An arginine near the end of a target helix stands out in this site: in the starting model, it meets an aspartate and two tyrosines from the binder. The target is a ribbon-helix-helix domain-containing protein from Alphaproteobacteria, and the binder is a 116-residue nanobody.

Target sequence: MPPAIRKCSVSIAGHATSISLEADFWLALKAIAARRGVSLNALIAGIDSRREGNLSSALRVFVLNDLQALLTAAGFSTDPSPSDLSPDPDPPASSPPG

Starting nanobody: EVKLVESGGGLVQPGGSLRLSCAASGSVSNLYYMGWYRQTPGKQRDLVADISYNGYPFYGDSVKGRFTISRDNTKNTVYLQMNSLKPEDTAVYYCYGLSVYGEQYWGQGTQVTVSS

Modelled complex:
């Protein structure tokens, strides 16, 4: 089943704007706003003012960037270089070294 | 405990500049956001700017284009360069940090006054 898309109206700079996002992205944005101590509208308005594409795409990218920053600060690398080895569990199913 | 220590506030004329600094010290946790809020008397704190651990900044509408936030993760320090200051920027500016565990840390506040 494709993820459910929710259409919500938010006030940006005094104007109602309709935004369509998958439910998990709405939940992520709400959690990010709460952790940062800002209203959801204020967060979205700030993202809208920086956007280089449609607003829904900018919001999804913002959520991704927030998760990447959290992982990096927690000690995981999000760089896909060959030296990017997680401190987490061993590689799946392939032969372990010696 | 994480402690946030602010510096750089003061009195400045309209059109002037100030640079705020805030260093995190103590039982260091990785602060995945650091930034600045401001508060005028009788109002709630408003986000001025913050910046993620990966260096992605976010600005409130009223300061966009005039303020620049940056951070140095090797010093656990965030900086706010404030240019083209206006009387409306007069406020107490609070350093803010958010840990990977969701803990919020606040500085003591520093007064910025923009007046002729």

All structures and binding effects here are model predictions, so experiments might tell a different story. Numbering runs sequentially along each chain and follows no antibody scheme. Each trial makes its swaps in the reference, meaning the best nanobody so far.

## Trial 1: Ser52 and Pro57

The CDR2 swaps p.Ser52Thr and p.Pro57Leu come together. Ser52 grazes target Ala69, and Pro57's backbone hydrogen-bonds to target Arg50. With both in place, the binder is predicted to underperform the reference, so neither is kept. No reliable pose emerges, and this trial cannot apportion the blame.

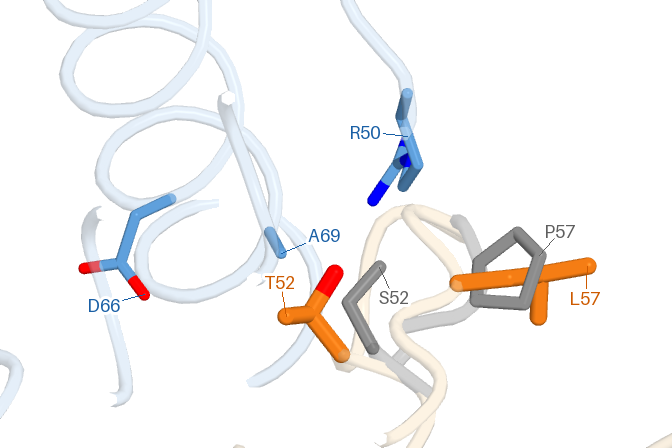
The swaps p.Ser52Thr and p.Pro57Leu near target Arg50, Asp66 and Ala69, with old side chains gray, new ones orange and target residues blue. Throughout, dashed lines are the polar contacts of just the one model drawn; the text follows the consensus of the predictions, so the two can differ.

## Trial 2: Pro57

The swap p.Pro57Gly removes the ring from the residue bonded to target Arg50. In its presence, predicted binding appears essentially unaffected, and the reference stays. Glycine makes the same backbone hydrogen bond, suggesting that the ring is dispensable. Elsewhere, binder Gln104 loses its bond to target Arg35.

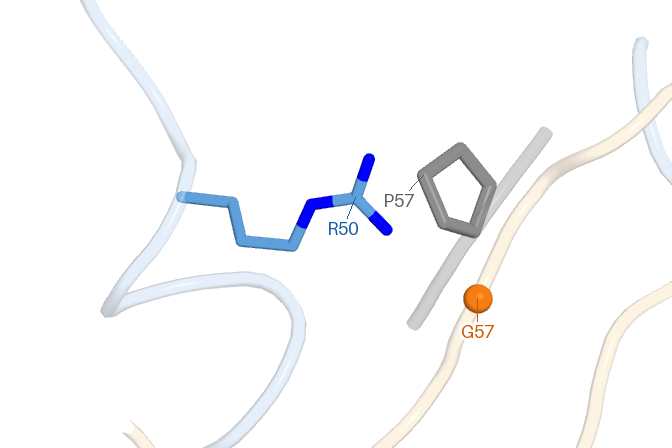
The swap p.Pro57Gly beside target Arg50.

## Trial 3: Tyr53

In CDR2, p.Tyr53His replaces a ring lying against target Thr72 and Ala73. The variant's modelled grip is looser than before, and tyrosine stays. The pose is uncertain, but a smaller, more polar ring may cover this helix surface less well.

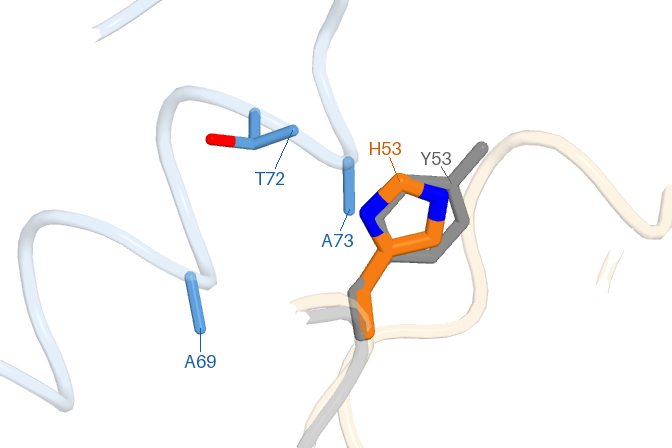
The swap p.Tyr53His with target Ala69, Thr72 and Ala73.

## Trial 4: Asn54

Next door, p.Asn54Tyr replaces an amide that touches target Ala69 and hydrogen-bonds to target Thr72. The swap seems unfavorable to predicted binding and is dropped. The new contacts are unclear, though a bulky ring may fit poorly so close to the helix.

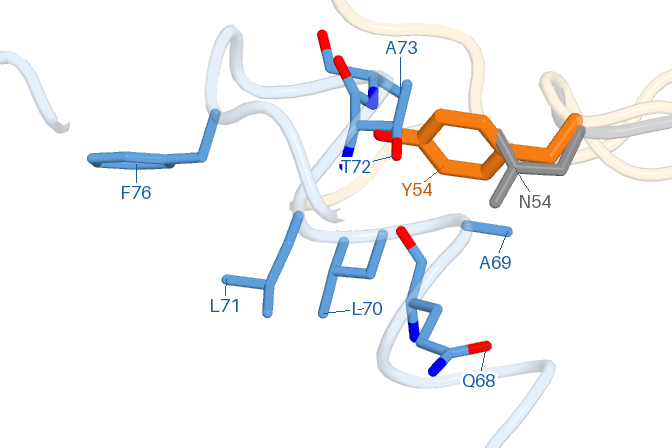
The swap p.Asn54Tyr near target Gln68, Ala69, Thr72 and Ala73.

## Trial 5: Asp50

The swap p.Asp50Lys reverses the charge of the CDR2 residue that forms a salt bridge with target Arg36, the arginine introduced above. With lysine in place, the binder is expected to underperform the reference, so aspartate stays. The model finds no convincing pose, plausibly because an attractive charge pair has become a repulsive one.

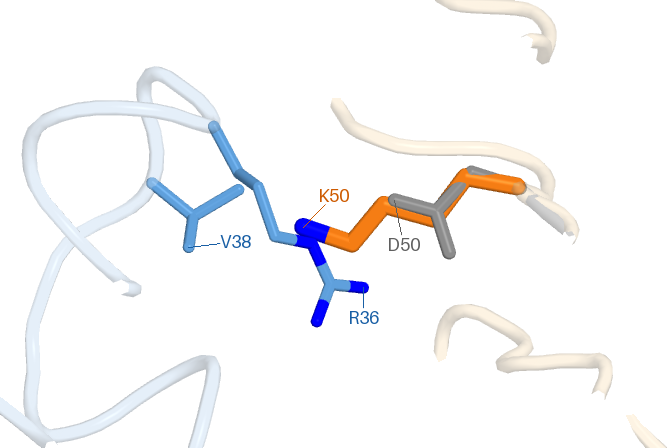
The swap p.Asp50Lys with target Arg36 and Val38.

## Trial 6: Gln104

In CDR3, p.Gln104Glu changes a residue that hydrogen-bonds to the backbone of target Arg35. With glutamate present, predicted binding appears enhanced, and this becomes the reference.

Glu104 only brushes Arg35. Meanwhile, binder Asp50 gains packing against target Arg36, and binder Tyr33 loses packing against target Asp66. These contacts hardly explain the gain, but a negative charge near two arginines may help at a distance.

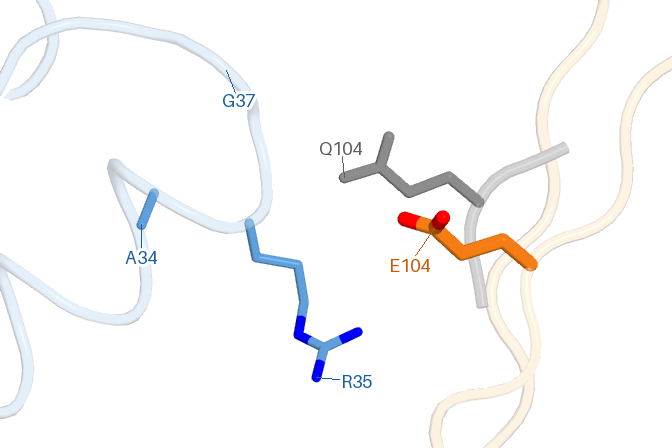
The swap p.Gln104Glu beside target Ala34, Arg35 and Gly37.

## Trial 7: Tyr32

The CDR1 swap p.Tyr32Asp replaces a tyrosine that rests on target Asp66, Ala69 and Leu70 and hydrogen-bonds to Asp66. The variant's computed grip is far looser, and it is discarded. No dependable pose remains. Aspartate probably gives up the nonpolar contact while bringing a like charge toward Asp66.

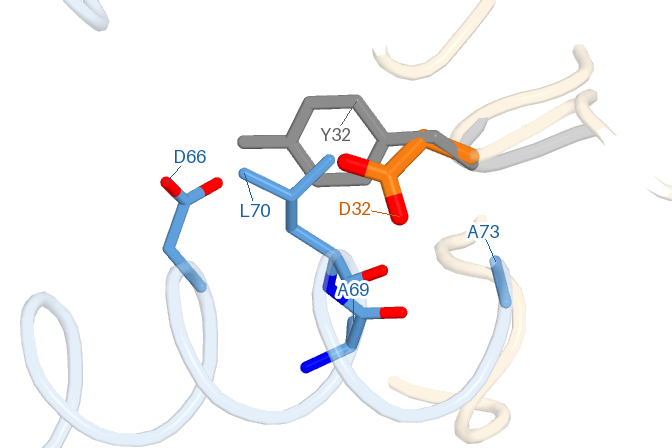
The swap p.Tyr32Asp among target Asp66, Ala69, Leu70 and Ala73.

## Trial 8: Gly102

The swap p.Gly102Tyr adds a ring at a CDR3 position with no consistent target contact. It seems roughly inconsequential for predicted binding, so the reference is unchanged. Tyr102 leans on target Arg35 and binder Tyr33 regains packing with target Asp66, while binder Asp50 loses packing with target Arg36. An added contact need not bring a net gain.

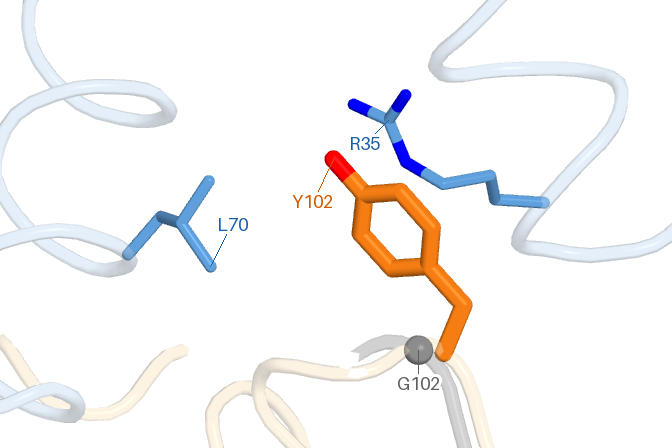
The swap p.Gly102Tyr with target Arg35 and Leu70.

## Trial 9: Tyr33 and Asn54

Here p.Tyr33Trp accompanies p.Asn54Gln. Tyr33, in CDR1, hydrogen-bonds to target Arg36 and Asp66 and lies against that arginine, while Asn54 touches target Ala69. With both swaps in place, the binder is predicted to fall far below the reference, and both are dropped. The pose is unresolved. Losing the tyrosine hydroxyl could matter, as could extra bulk at either position.

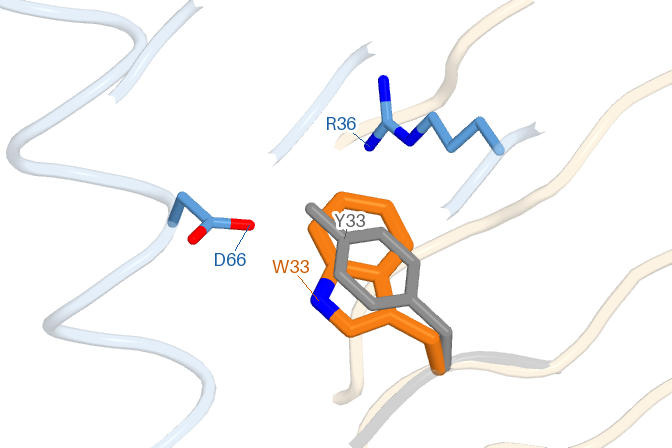
The swap p.Tyr33Trp beside target Arg36 and Asp66.

## Trial 10: Asn54

The swap p.Asn54Phe puts a nonpolar ring where asparagine meets target Ala69. In its presence, computed binding appears greatly diminished, so asparagine stays. No contacts can be assigned with confidence, but the tyrosine and phenylalanine results together suggest that this spot prefers something small and polar.

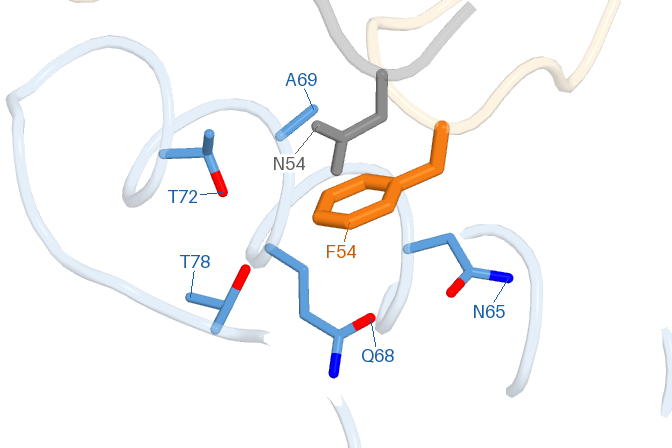
The swap p.Asn54Phe near target Asn65, Gln68, Ala69 and Thr72.

## Trial 11: Asn54 and Val100

This trial pairs p.Asn54Gln with p.Val100Gly. Asn54 contacts target Ala69, and Val100 in CDR3 sits against target Leu70, Ala73 and Ala74. The variant's predicted grip is much looser, and the reference holds. There is no trustworthy pose. Glycine presumably leaves the hydrophobic patch uncovered, although the longer amide may contribute too.

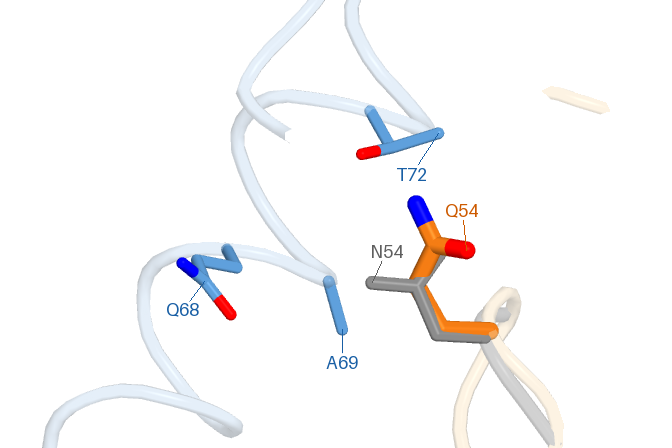
The swap p.Asn54Gln with target Gln68, Ala69 and Thr72.

## Trial 12: Phe58

In CDR2, p.Phe58Glu replaces a ring resting on target Leu43 and Gly46. The swap seems strongly unfavorable to modelled binding and is rejected. The binder cannot be placed reliably. A helix glycine leaves a shallow surface for a ring to cover, where a carboxylate would probably shed water for little return.

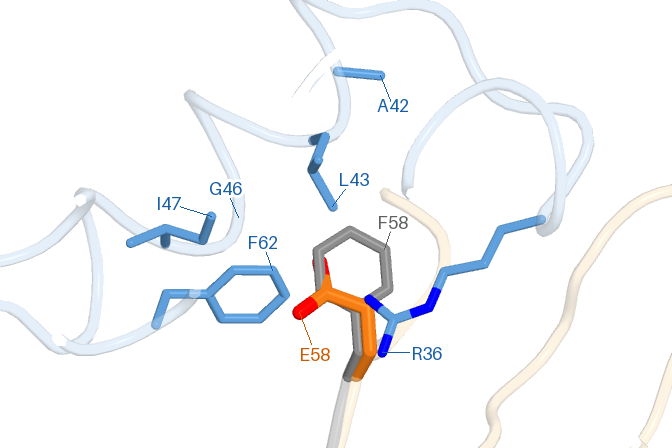
The swap p.Phe58Glu among target Leu43, Gly46, Ile47 and Phe62.

## Trial 13: Ser52

Now p.Ser52Thr comes alone, at the serine that skims target Ala69. With threonine in place, the binder is predicted to outperform the reference and replaces it.

Thr52 settles against Ala69, its extra methyl probably filling a small gap. Binder Phe58 now reaches target Phe62, and binder Tyr33 gains packing with target Asp66 but loses its hydrogen bond to target Arg36. In hindsight, Leu57 is the likelier problem in trial 1, though the background differs.

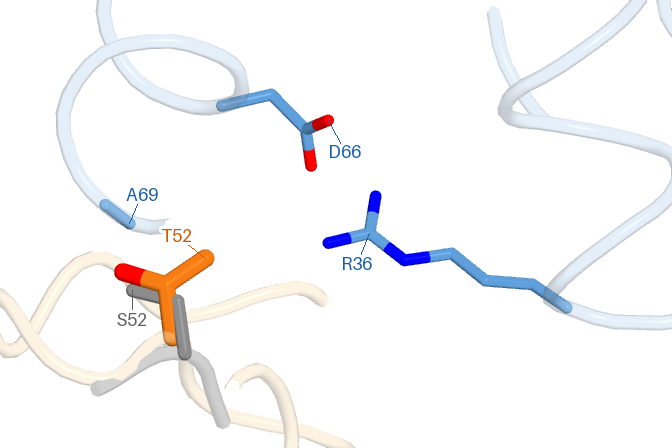
The swap p.Ser52Thr with target Arg36, Asp66 and Ala69.

## Trial 14: Tyr32

The swap p.Tyr32Glu replaces a tyrosine now hydrogen-bonded to target Arg35 and Asp66 and lying across Asp66, Ala69 and Leu70. In its presence, predicted binding appears sharply diminished, so tyrosine stays. No clear pose forms. The longer acid apparently substitutes for the ring no better than aspartate does.

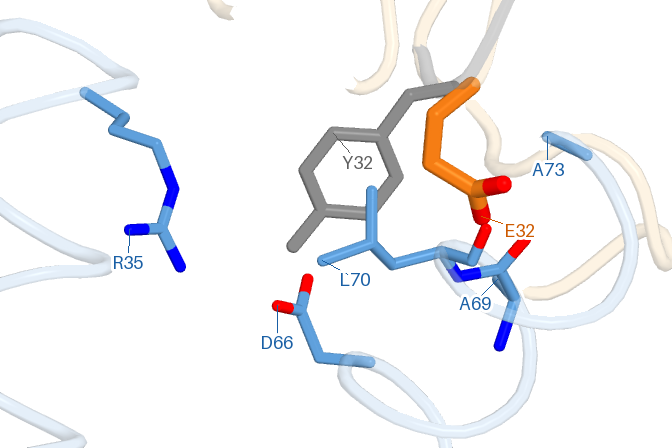
The swap p.Tyr32Glu near target Arg35, Asp66, Ala69 and Leu70.

## Trial 15: Asp50

With p.Asp50Gly, the binder gives up the side chain that touches target Arg36 and pairs with its charge. The variant's computed grip is far looser, and it is set aside. Its pose is uncertain, but since both glycine and lysine hurt, the missing salt bridge is a likely common cause.

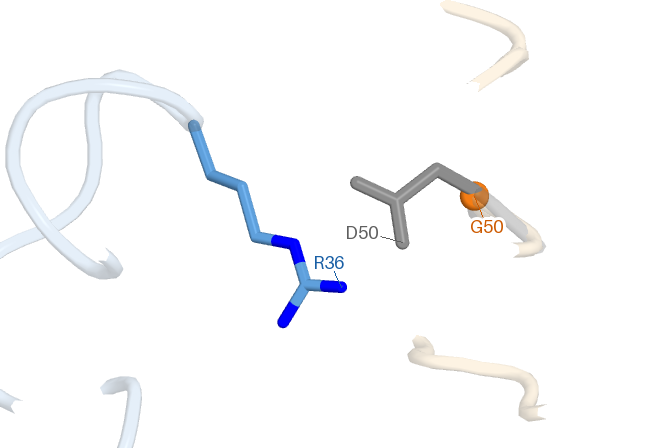
The swap p.Asp50Gly beside target Arg36.

## Trial 16: Tyr53 and Val100

The swaps are p.Tyr53Ala and p.Val100Leu. Tyr53 covers target Thr72 and Ala73, while Val100 meets target Leu70, Ala73 and Ala74. Together they seem highly unfavorable to predicted binding, and neither is kept. No credible pose results. Losing the ring would fit the histidine result, but leucine might also crowd its patch.

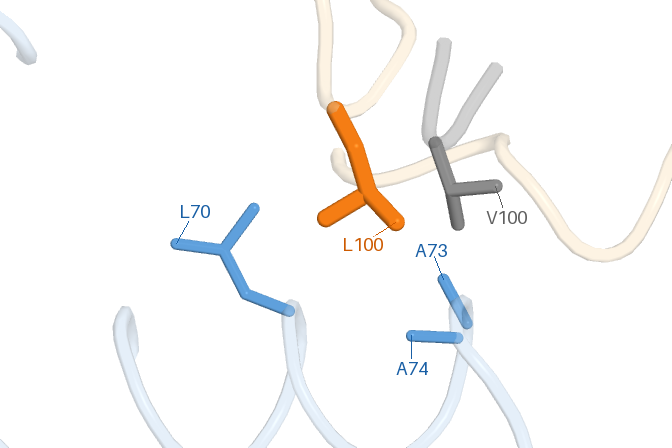
The swap p.Val100Leu with target Leu70, Ala73 and Ala74.

## Trial 17: Phe58

The swap p.Phe58Leu keeps a hydrophobic side chain at the position touching target Leu43, Gly46 and Phe62. With leucine in place, the binder is predicted to underperform the reference, so phenylalanine stays.

Leu58 contacts target Arg36 and Gly46 but misses Leu43 and Phe62, and binder Tyr56 also loses Phe62. New hydrogen bonds from binder Lys64 and Tyr96 to the target backbone at Ser49 and Arg35 apparently do not compensate. The ring's breadth probably matters along with its hydrophobicity.

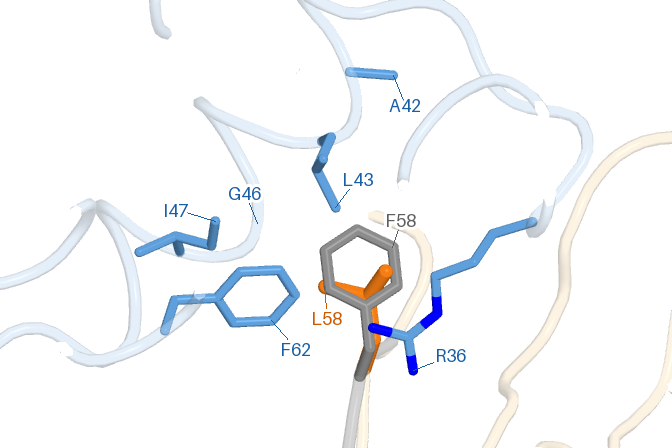
The swap p.Phe58Leu among target Arg36, Leu43, Gly46 and Phe62.

## Trial 18: Tyr32 and Tyr96

Here p.Tyr32Asp joins p.Tyr96Phe. Tyr32 bonds to target Arg35 and Asp66 and covers Ala69 and Leu70, whereas Tyr96 in CDR3 only grazes Arg35. With both present, modelled binding appears greatly diminished, and the reference stands. The pose is again unresolved. Asp32 alone is very costly in trial 7, so this says little about Phe96.

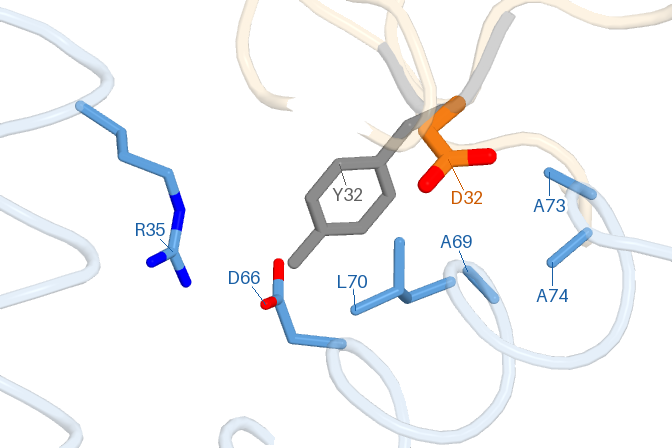
The swap p.Tyr32Asp near target Arg35, Asp66, Ala69 and Leu70.

## Trial 19: Tyr56 and Gly102

This trial combines p.Tyr56Gly with p.Gly102Tyr. Tyr56 in CDR2 lies against target Phe62 and Asn65, while Gly102 has no lasting contact. The variant's predicted grip is tighter than before, and it becomes the reference.

Gly56 makes no persistent contact, and Tyr102 rests on target Arg35. Since Tyr102 alone is about neutral in an earlier background, the gain may come from glycine easing the CDR2 backbone or from the combination. The contacts do not settle it.

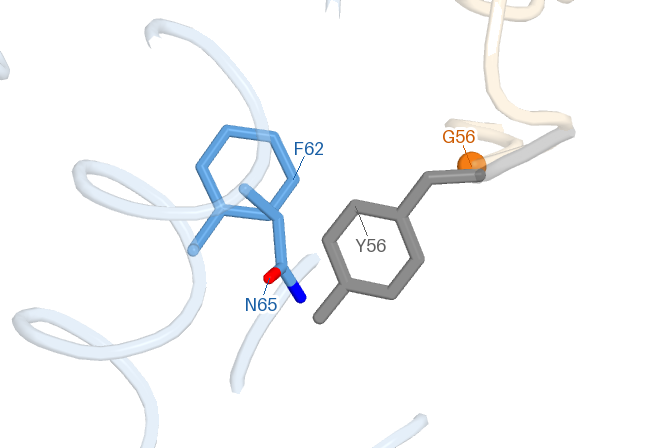
The swap p.Tyr56Gly beside target Phe62 and Asn65.

## What this target wants

The best design carries p.Ser52Thr, p.Tyr56Gly, p.Gly102Tyr and p.Gln104Glu. It is predicted to bind far better than the start, with moderate confidence in the modelled interface.

Final nanobody: EVKLVESGGGLVQPGGSLRLSCAASGSVSNLYYMGWYRQTPGKQRDLVADITYNGGPFYGDSVKGRFTISRDNTKNTVYLQMNSLKPEDTAVYYCYGLSVYYEEYWGQGTQVTVSS

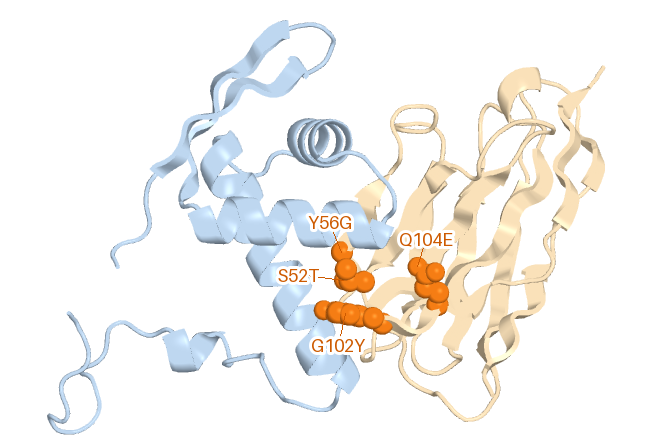
The whole final complex, with the target pale blue, the binder pale orange and side chains that differ from the start as orange spheres.

Around target Arg35 and Arg36, the predictions favor negative charge on the binder: Asp50 for the salt bridge and Glu104 nearby. Acids do not suit every position, however. Binder position 32 favors tyrosine, which offers both hydrogen bonds and a ring to cover target Ala69 and Leu70.

Along the target helix from Ala69 to Ala74, they favor a close fit from binder Thr52, Tyr53 and the small, polar Asn54. The target patch of Leu43, Gly46, Ile47 and Phe62 favors the broad ring of binder Phe58. Binder Tyr33 and Val100 also look worth keeping, although they are changed only in double swaps, and Gly56 with Tyr102 is supported as a pair.

The predictions argue against removing or reversing the binder's charge at 50, placing acids at 32 or 58, adding rings at 54, and shrinking the aromatics at 53 or 58.